# Nanobody side chains against a DUF2442 domain-containing protein

The target is a DUF2442 domain-containing protein from Eubacteriales.

Target sequence: MYIIDDVAYAEDSRPALRVCGVRPLPNHRLWVRFNDGNAKEVDFTPILNDPAFIPLQDEKVFSRAYLDFNTVVWDDGKIDISPDWLYKNGVTVDSVMPA

Starting nanobody, numbered sequentially along the chain as shown: QVQLVESGGGLVQAGGSLRLSCAASGYTDGIHAMGWFRQAPGKEREGVAAMKWSNGITLYADSVKGRFTISRDKGKNTVYLQMDSLKPEDTATYYCAASLLYTSYEYDFHWGQGTQVTVSS

Predicted structure:
């Protein structure tokens, strides 16, 4: 933690994690590239029972993932998920975007 | 731990209406969304509707859009599901669910005991 002008800041000032690429895959998975150069495949099956993600149960909705301000979103921005969650819950894969 | 108490289920004829209620109590500070799932016999649980807690954005499954309306009393941590134009295929056990977000990478979700909705033809 450090203090500037009597305001406490997080002890880690490294740049925030950002999503730079996203590609929907079959079976409720995403391929995701991050600003640190890593790519991950993320399985959404465990979170589909969370009410915040109800529309994603429909594969047509899930497959229309896109980036808005370096964040993965769906459904005109009504559904989003943090880059931190994607990074924590993904499995590291080849950095080449799948076809 | 959050606790969810559902009420309002029952038997209704096709074309009729029911209103479900669900109150959350206990550790409610992290509530990110509240909503409803349902499960018919022999089928997997499916999402029905939810509301994001901070901004009131509503989410609906296509099968209920236009017929079901989710609403809330934020002060009571209570979510409601108004079900209109009910069809026999809406017959299921309806579960209240709460999404909790404690950190940017940690989601937790809880389900209630469920309430039966039966729509007769």
């Amino acid at each position: 933690m450090y203090i500037i002008d009597d305001v406490a800041y997080a002890e880690d000032s490294r740049p925030a994690l950002r999503v730079c690429g996203v590609r929907p895959l079959p079976n409720h998975r995403l391929w995701v590239r991050f600003n640190d150069g890593n790519a991950k495949e993320v399985d959404f099956t465990p979170i589909l029972n969370d009410p915040a993600f109800i529309p994603l149960q429909d594969e047509k909705v899930f497959s229309r993932a896109y980036l808005d301000f370096n964040t993965v979103v769906w459904d005109d921005g009504k559904i989003d998920i943090s880059p931190d969650w994607l990074y924590k819950n993904g499995v590291t894969v080849d950095s080449v975007m799948p076809a | 731990q959050v606790q969810l108490v559902e009420s309002g289920g029952g038997l209704v004829q096709a074309g009729g209406s029911l209103r479900l209620s669900c109150a959350a109590s206990g550790y409610t500070d992290g509530i990110h969304a509240m909503g409803w799932f349902r499960q018919a016999p022999g089928k997997e649980r499916e999402g029905v509707a939810a509301m994001k807690w901070s901004n009131g954005i509503t989410l609906y499954a296509d099968s209920v859009k236009g017929r079901f309306t989710i609403s809330r009393d934020k002060g009571k941590n209570t979510v409601y599901l108004q079900m209109d134009s009910l069809k026999p295929e809406d017959t299921a056990t309806y579960y209240c669910a709460a999404s909790l977000l404690y950190t940017s990478y940690e989601y937790d979700f809880h389900w209630g005991q469920g309430t039966q909705v039966t729509v007769s033809s």

The structures and binding effects described here are all computed predictions; nothing was measured.

## S99 in CDR3 and the target's D50–P51 loop

Predicted affinity for the target after S99N: greatly reduced. S99 sits in the binder's CDR3, where it hydrogen-bonded to D50 of the target and rested against P51. The model could not place N99 reliably, so its new contacts are unknown. Asparagine is polar too, so its larger size is the likelier problem. The starting design remained the parent sequence.

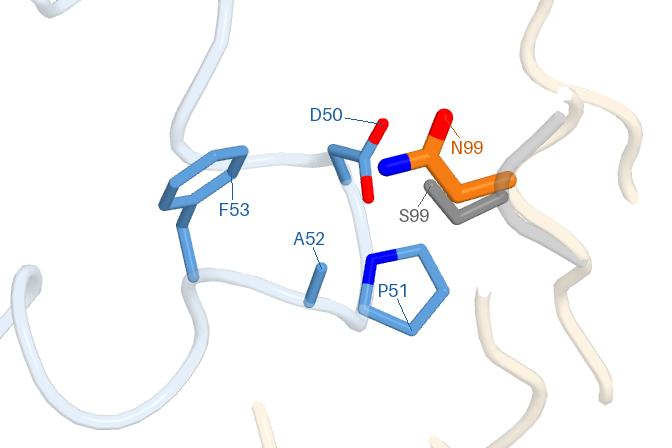
S99N laid onto the earlier design's pose, with the old side chain in gray, the new one in orange and target residues D50, P51, A52 and F53 in blue. Only one of the repeated predictions is pictured each time, with dashes for its possible hydrogen bonds; the discussion ignores those that don't recur across predictions.

Introduced into the binder, S99I gave a predicted affinity that was badly compromised. The parent serine had the same two partners, D50 and P51. Isoleucine cannot hydrogen-bond through its side chain and is bulkier, so it probably gave up the D50 contact while asking for more room. No dependable placement emerged for it, and the parent sequence did not change.

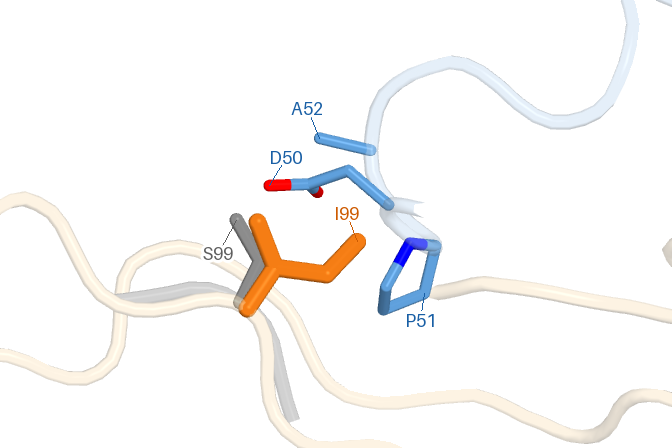
S99I laid onto the earlier design's pose, near target residues D50, P51 and A52.

Engineered into the parent sequence, the T58D and Y105P mutations together were predicted to loosen binding to the target by a wide margin. T58, in CDR2, only grazed the target's K78. Y105, in CDR3, lay against D84, W85 and K88 on a target helix. Proline has no aromatic ring to offer W85, which may have hurt, but the pair was never separated, so neither mutation can be blamed alone. Neither new residue was placed with any certainty, and the parent sequence stayed in use.

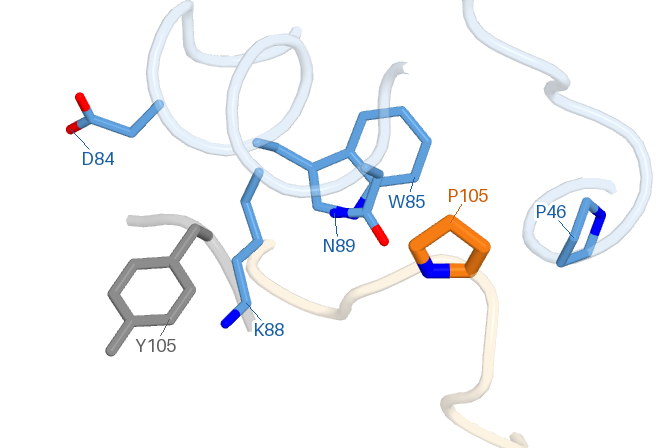
Y105P laid onto the earlier design's pose, with target residues P46, D84, W85, K88 and N89.

Predicted affinity for the target after S99T: greatly reduced. This is the closest relative of serine, with the hydroxyl kept and one methyl group added. Even so, the model lost its grip on how residue 99 meets D50 and P51. Since the hydrogen-bonding group was still there, the extra bulk is the simplest suspect. The parent sequence kept its serine.

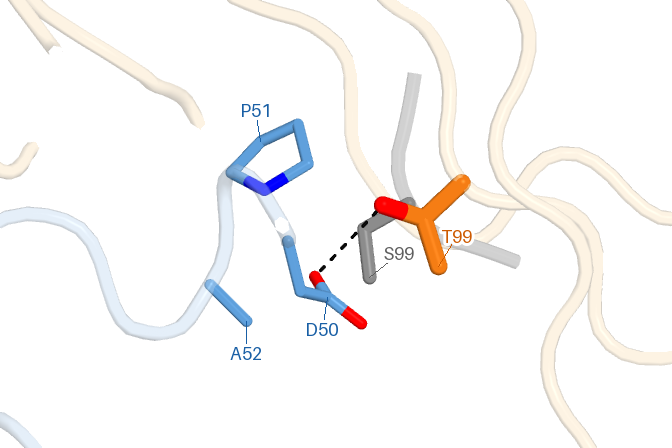
S99T beside target residues D50, P51 and A52.

Introduced into the binder, S99R gave a predicted affinity that was badly compromised. On charge alone, arginine might look attractive next to the target's acidic D50. It is also far larger than the serine that touched D50 and P51, and that size probably outweighed any benefit of charge. Its position in the complex could not be settled, and the starting design was still the parent sequence.

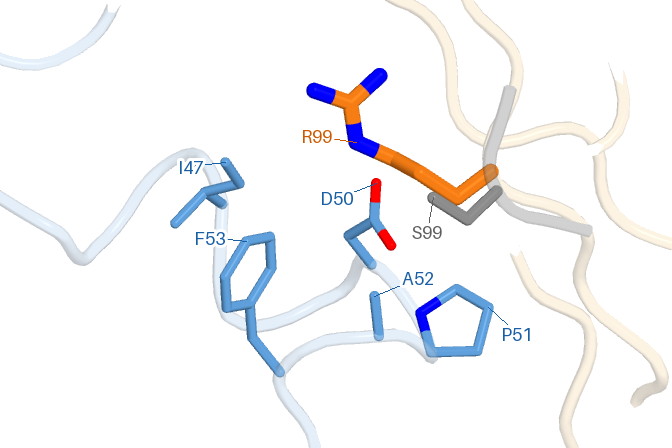
S99R laid onto the earlier design's pose, with target residues I47, D50, P51, A52 and F53.

## CDR2 and the target's K78–D80 strand

Engineered into the parent sequence, the K52H mutation was predicted to loosen binding to the target substantially. In CDR2 of the binder, K52's side chain hydrogen-bonded to the backbone of the target's K78 and formed a salt bridge with D80. Histidine is shorter and mostly uncharged at neutral pH, so it probably answers D80 less well. The model gave no trustworthy arrangement for H52, and lysine stayed.

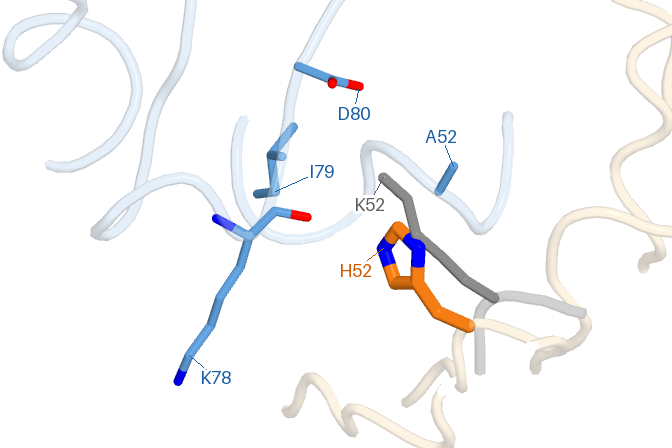
K52H near target residues A52, K78, I79 and D80.

Predicted affinity for the target after K52H combined with I57K: greatly reduced. K52 had the K78 and D80 contacts just described, while I57, also in CDR2, made a greasy contact with K78. A lysine at 57 would bring a positive charge towards the target's own lysine, a plausible source of repulsion. K52H had already done badly by itself, so the separate cost of I57K remains unknown. Neither replacement could be located with assurance, and the parent sequence was kept.

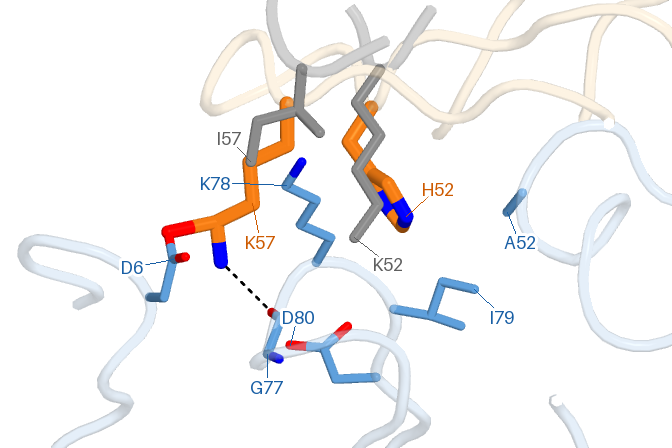
K52H and I57K with target residues D6, A52, G77, K78, I79 and D80.

Introduced into the binder, I57M and L59F together gave a predicted affinity that was badly compromised. I57 touched K78, and its CDR2 neighbor L59 filled a patch made by A52, P55, K78 and I79 of the target. Both replacements are hydrophobic, so greasiness alone was evidently not enough; the altered sizes and shapes may have fitted poorly. The data do not say which one mattered more. With the new contacts unresolved, the parent sequence carried on unchanged.

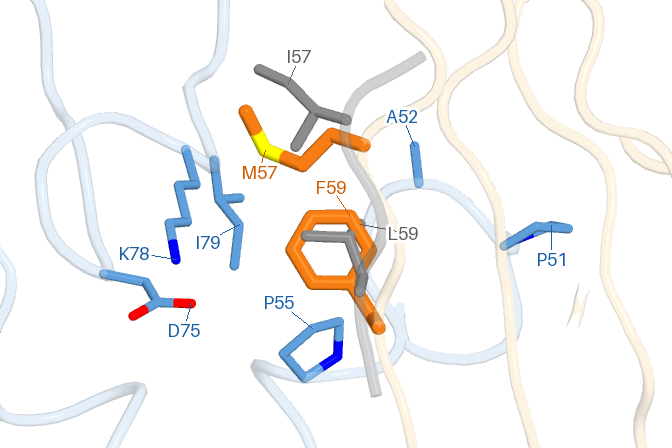
L59F and I57M with target residues P51, A52, P55, D75, K78 and I79.

Engineered into the parent sequence, the K52D and E106M mutations together were predicted to loosen binding to the target by a wide margin. K52 held K78 and D80, whereas E106, in CDR3, had no lasting contact with the target. Aspartate at 52 would set a negative charge near the negative D80, so repulsion is a reasonable inference, though E106M may have contributed. Neither residue settled into a believable position, and the starting design remained the parent.

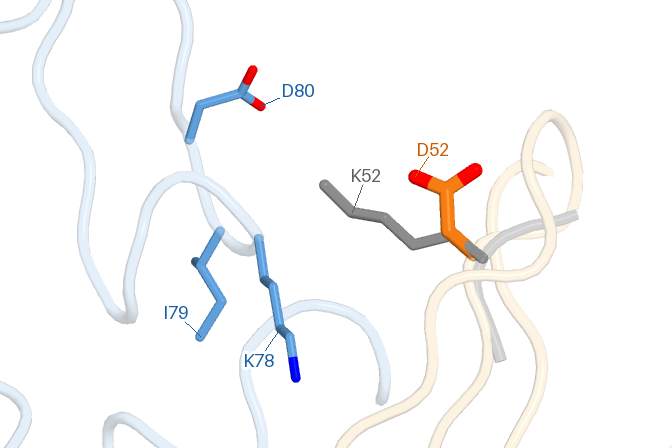
K52D laid onto the earlier design's pose, with target residues K78, I79 and D80.

## The later part of CDR3: E106, Y107 and F109

Predicted affinity for the target after Y107H combined with F109Y: greatly reduced. Y107 lay among I47, F53 and W85 of the target, and F109 rested on N49 and D50. Histidine's ring is smaller and more polar than tyrosine's, which may suit that hydrophobic group less well. The two changes came together, so F109Y cannot be judged separately. The model offered no firm contacts for either, and the parent sequence stood.

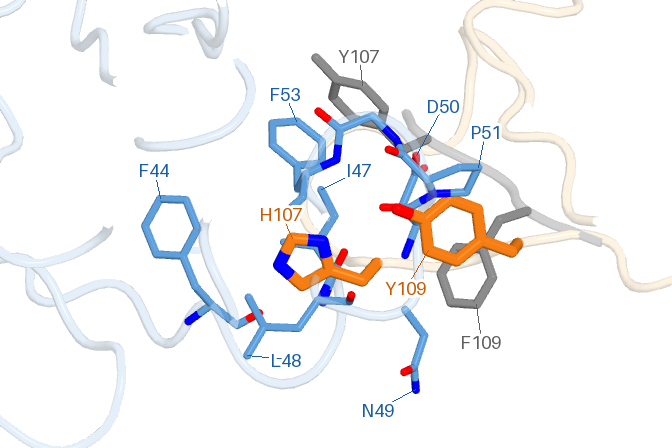
Y107H and F109Y laid onto the earlier design's pose, with target residues F44, I47, L48, N49, D50, P51, A52 and F53.

Introduced into the binder, F109H gave a predicted affinity that was improved. H109 still rested on the target's N49 and D50, just as F109 had. Elsewhere, the hydrogen bond from the W111 side chain to the backbone of N49 disappeared. The listed contacts therefore don't explain the gain; a more polar side chain beside D50 may simply be more comfortable there. F109H was carried forward, making the H109 design the new parent sequence.

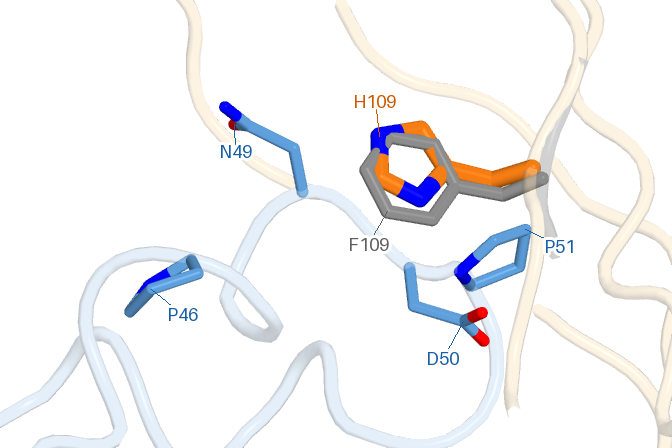
F109H with target residues P46, N49, D50 and P51.

Engineered into the parent sequence, the E106Y mutation was predicted to loosen binding to the target substantially. In this parent, E106 had only a faint contact with the target's K88. Tyrosine removes the negative charge facing that lysine and adds bulk, either of which could hurt, but so slight a contact hardly accounts for so large a drop. Y106 had no well-defined place in the complex. The parent sequence kept E106 and H109.

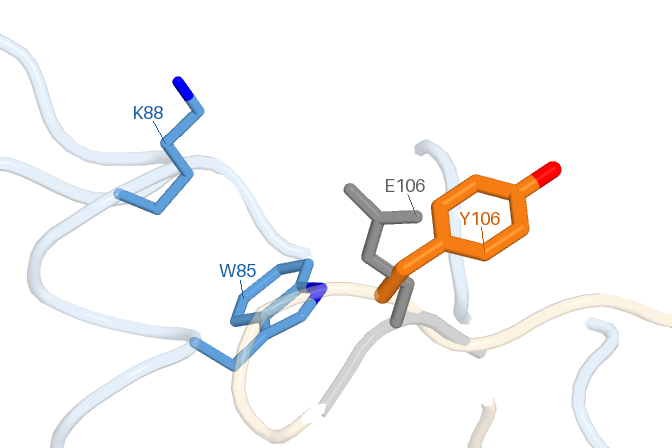
E106Y near target residues W85 and K88.

Predicted affinity for the target after Y107L: greatly reduced. This time the model did show the replacement's contacts. Y107 had touched I47, F53 and W85, while L107 kept only F53. Leucine is hydrophobic but smaller and has no aromatic ring, so it probably covers too little of this group. Because Y107L was tested alone, the loss belongs to this position. Tyrosine stayed in the parent sequence.

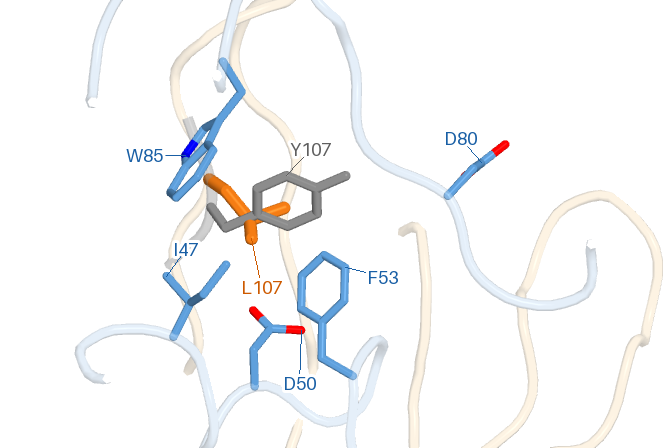
Y107L with target residues I47, D50, F53, D80 and W85.

Introduced into the binder, E106D gave a predicted affinity that was badly compromised. Aspartate keeps the negative charge of E106 but is shorter, so it may reach less well towards K88. As with E106Y, the original contact was too faint to explain the size of the effect, and the new one could not be pinned down. The parent sequence went on with glutamate.

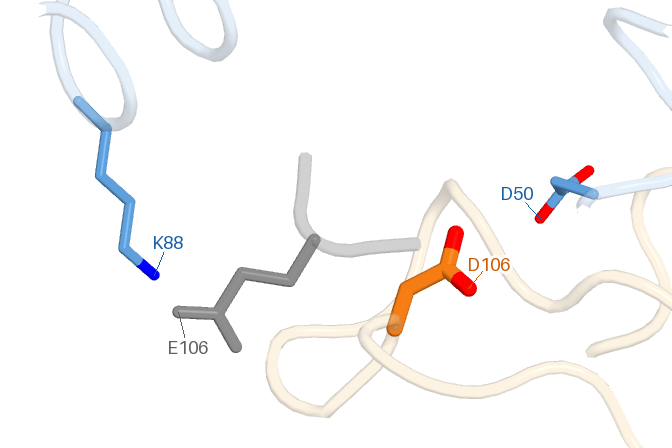
E106D laid onto the earlier design's pose, with target residues D50 and K88.

## A33 in CDR1, with further changes in CDR3

Engineered into the parent sequence, the A33P mutation was predicted to loosen binding to the target by a wide margin. A33, in CDR1, made a small contact with the target's A52. Proline is larger and restricts the backbone, so it may have disturbed both the fit and the loop. Its contacts could not be modelled with any assurance, and alanine was retained.

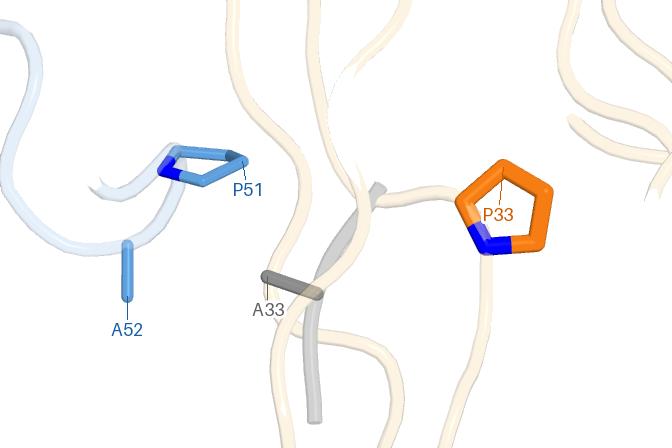
A33P laid onto the earlier design's pose, with target residues P51 and A52.

Predicted affinity for the target after T103G combined with H109T: improved. T103, in CDR3, had no lasting contact with the target, and neither did G103. At 109, the contact with N49 and D50 gave way to a hydrogen bond between T109 and D50. That bond is a plausible source of the gain, since a small polar residue suits an acidic partner, but T103G may have helped in ways the contacts don't show. Both mutations were carried forward into the new parent sequence.

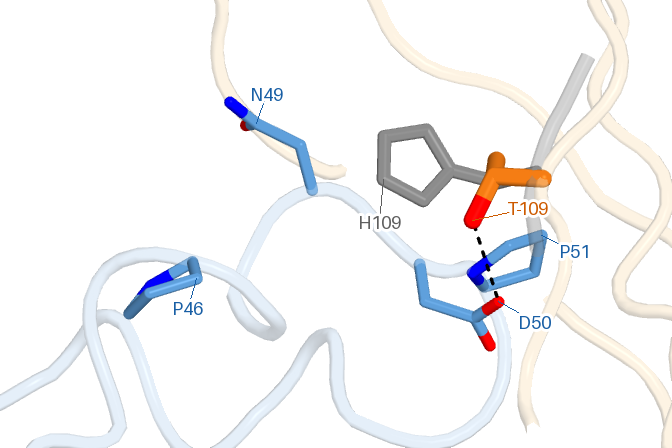
H109T with target residues P46, N49, D50 and P51.

Introduced into the binder, A33G and Y107K together gave a predicted affinity that was badly compromised. A33 touched A52, and Y107 still sat among I47, F53 and W85. Lysine swaps an aromatic ring for a charged chain in a largely hydrophobic setting, a likely handicap, while glycine gives up alanine's methyl group. Their shares cannot be separated, and neither residue was placed dependably. The parent sequence kept A33 and Y107.

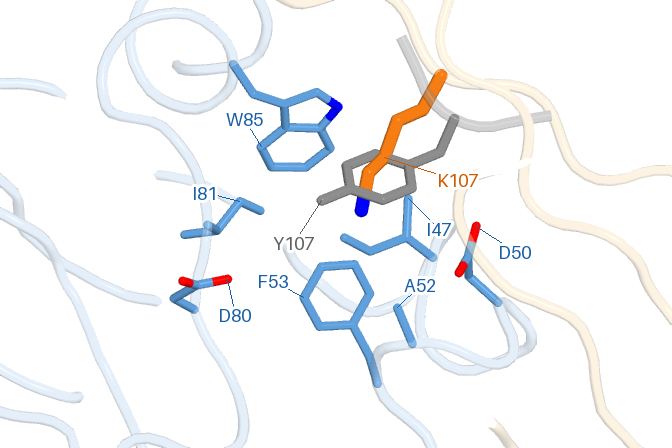
Y107K with target residues I47, D50, A52, F53, D80, I81 and W85.

## The overall best design

The best design carries T103G and F109T relative to the start: QVQLVESGGGLVQAGGSLRLSCAASGYTDGIHAMGWFRQAPGKEREGVAAMKWSNGITLYADSVKGRFTISRDKGKNTVYLQMDSLKPEDTATYYCAASLLYGSYEYDTHWGQGTQVTVSS

Its predicted affinity is far better than the starting design's, though the modelled interface deserves only moderate confidence.

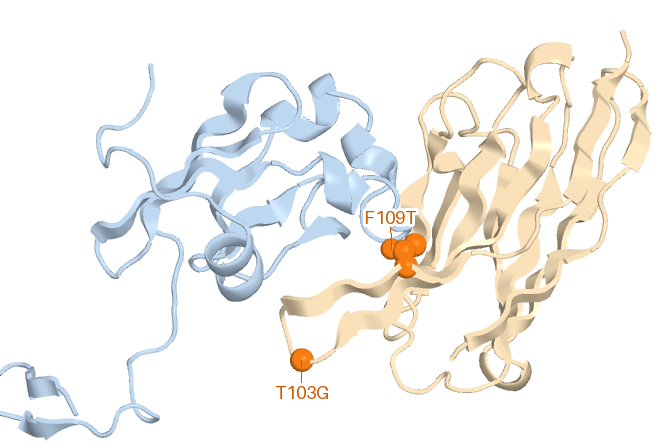
The whole final complex, with the target in pale blue, the binder in pale orange and the side chains that differ from the start as orange spheres.

## What this target wants from a binder

The predictions favor a small serine at 99, facing D50 and P51. Asparagine, isoleucine, threonine and arginine all did much worse, and all are larger. At 109, they favor polar side chains near D50: histidine improved on phenylalanine, and threonine, arriving with T103G, came with a further gain. Tyrosine there was tried only alongside Y107H, so it remains an open question.

Position 107 appears to need tyrosine's broad aromatic surface against I47, F53 and W85. Leucine alone was much worse, and histidine and lysine also did badly, though each had a companion mutation. Y105 offers a similar surface to W85 and K88, but its only test was paired with T58D.

In CDR2, the predictions favor a long, positively charged lysine at 52, near K78 and D80, and advise against histidine or an acid there. The salt bridge to D80 is absent from the final model, so the backbone contact with K78 may matter as well. I57 and L59 are best left as they are, since even hydrophobic replacements did poorly as a pair.

E106 is also best kept, although its faint contact with K88 does not explain why. At A33, the small alanine beside A52 is favored over proline, while glycine was never tested alone.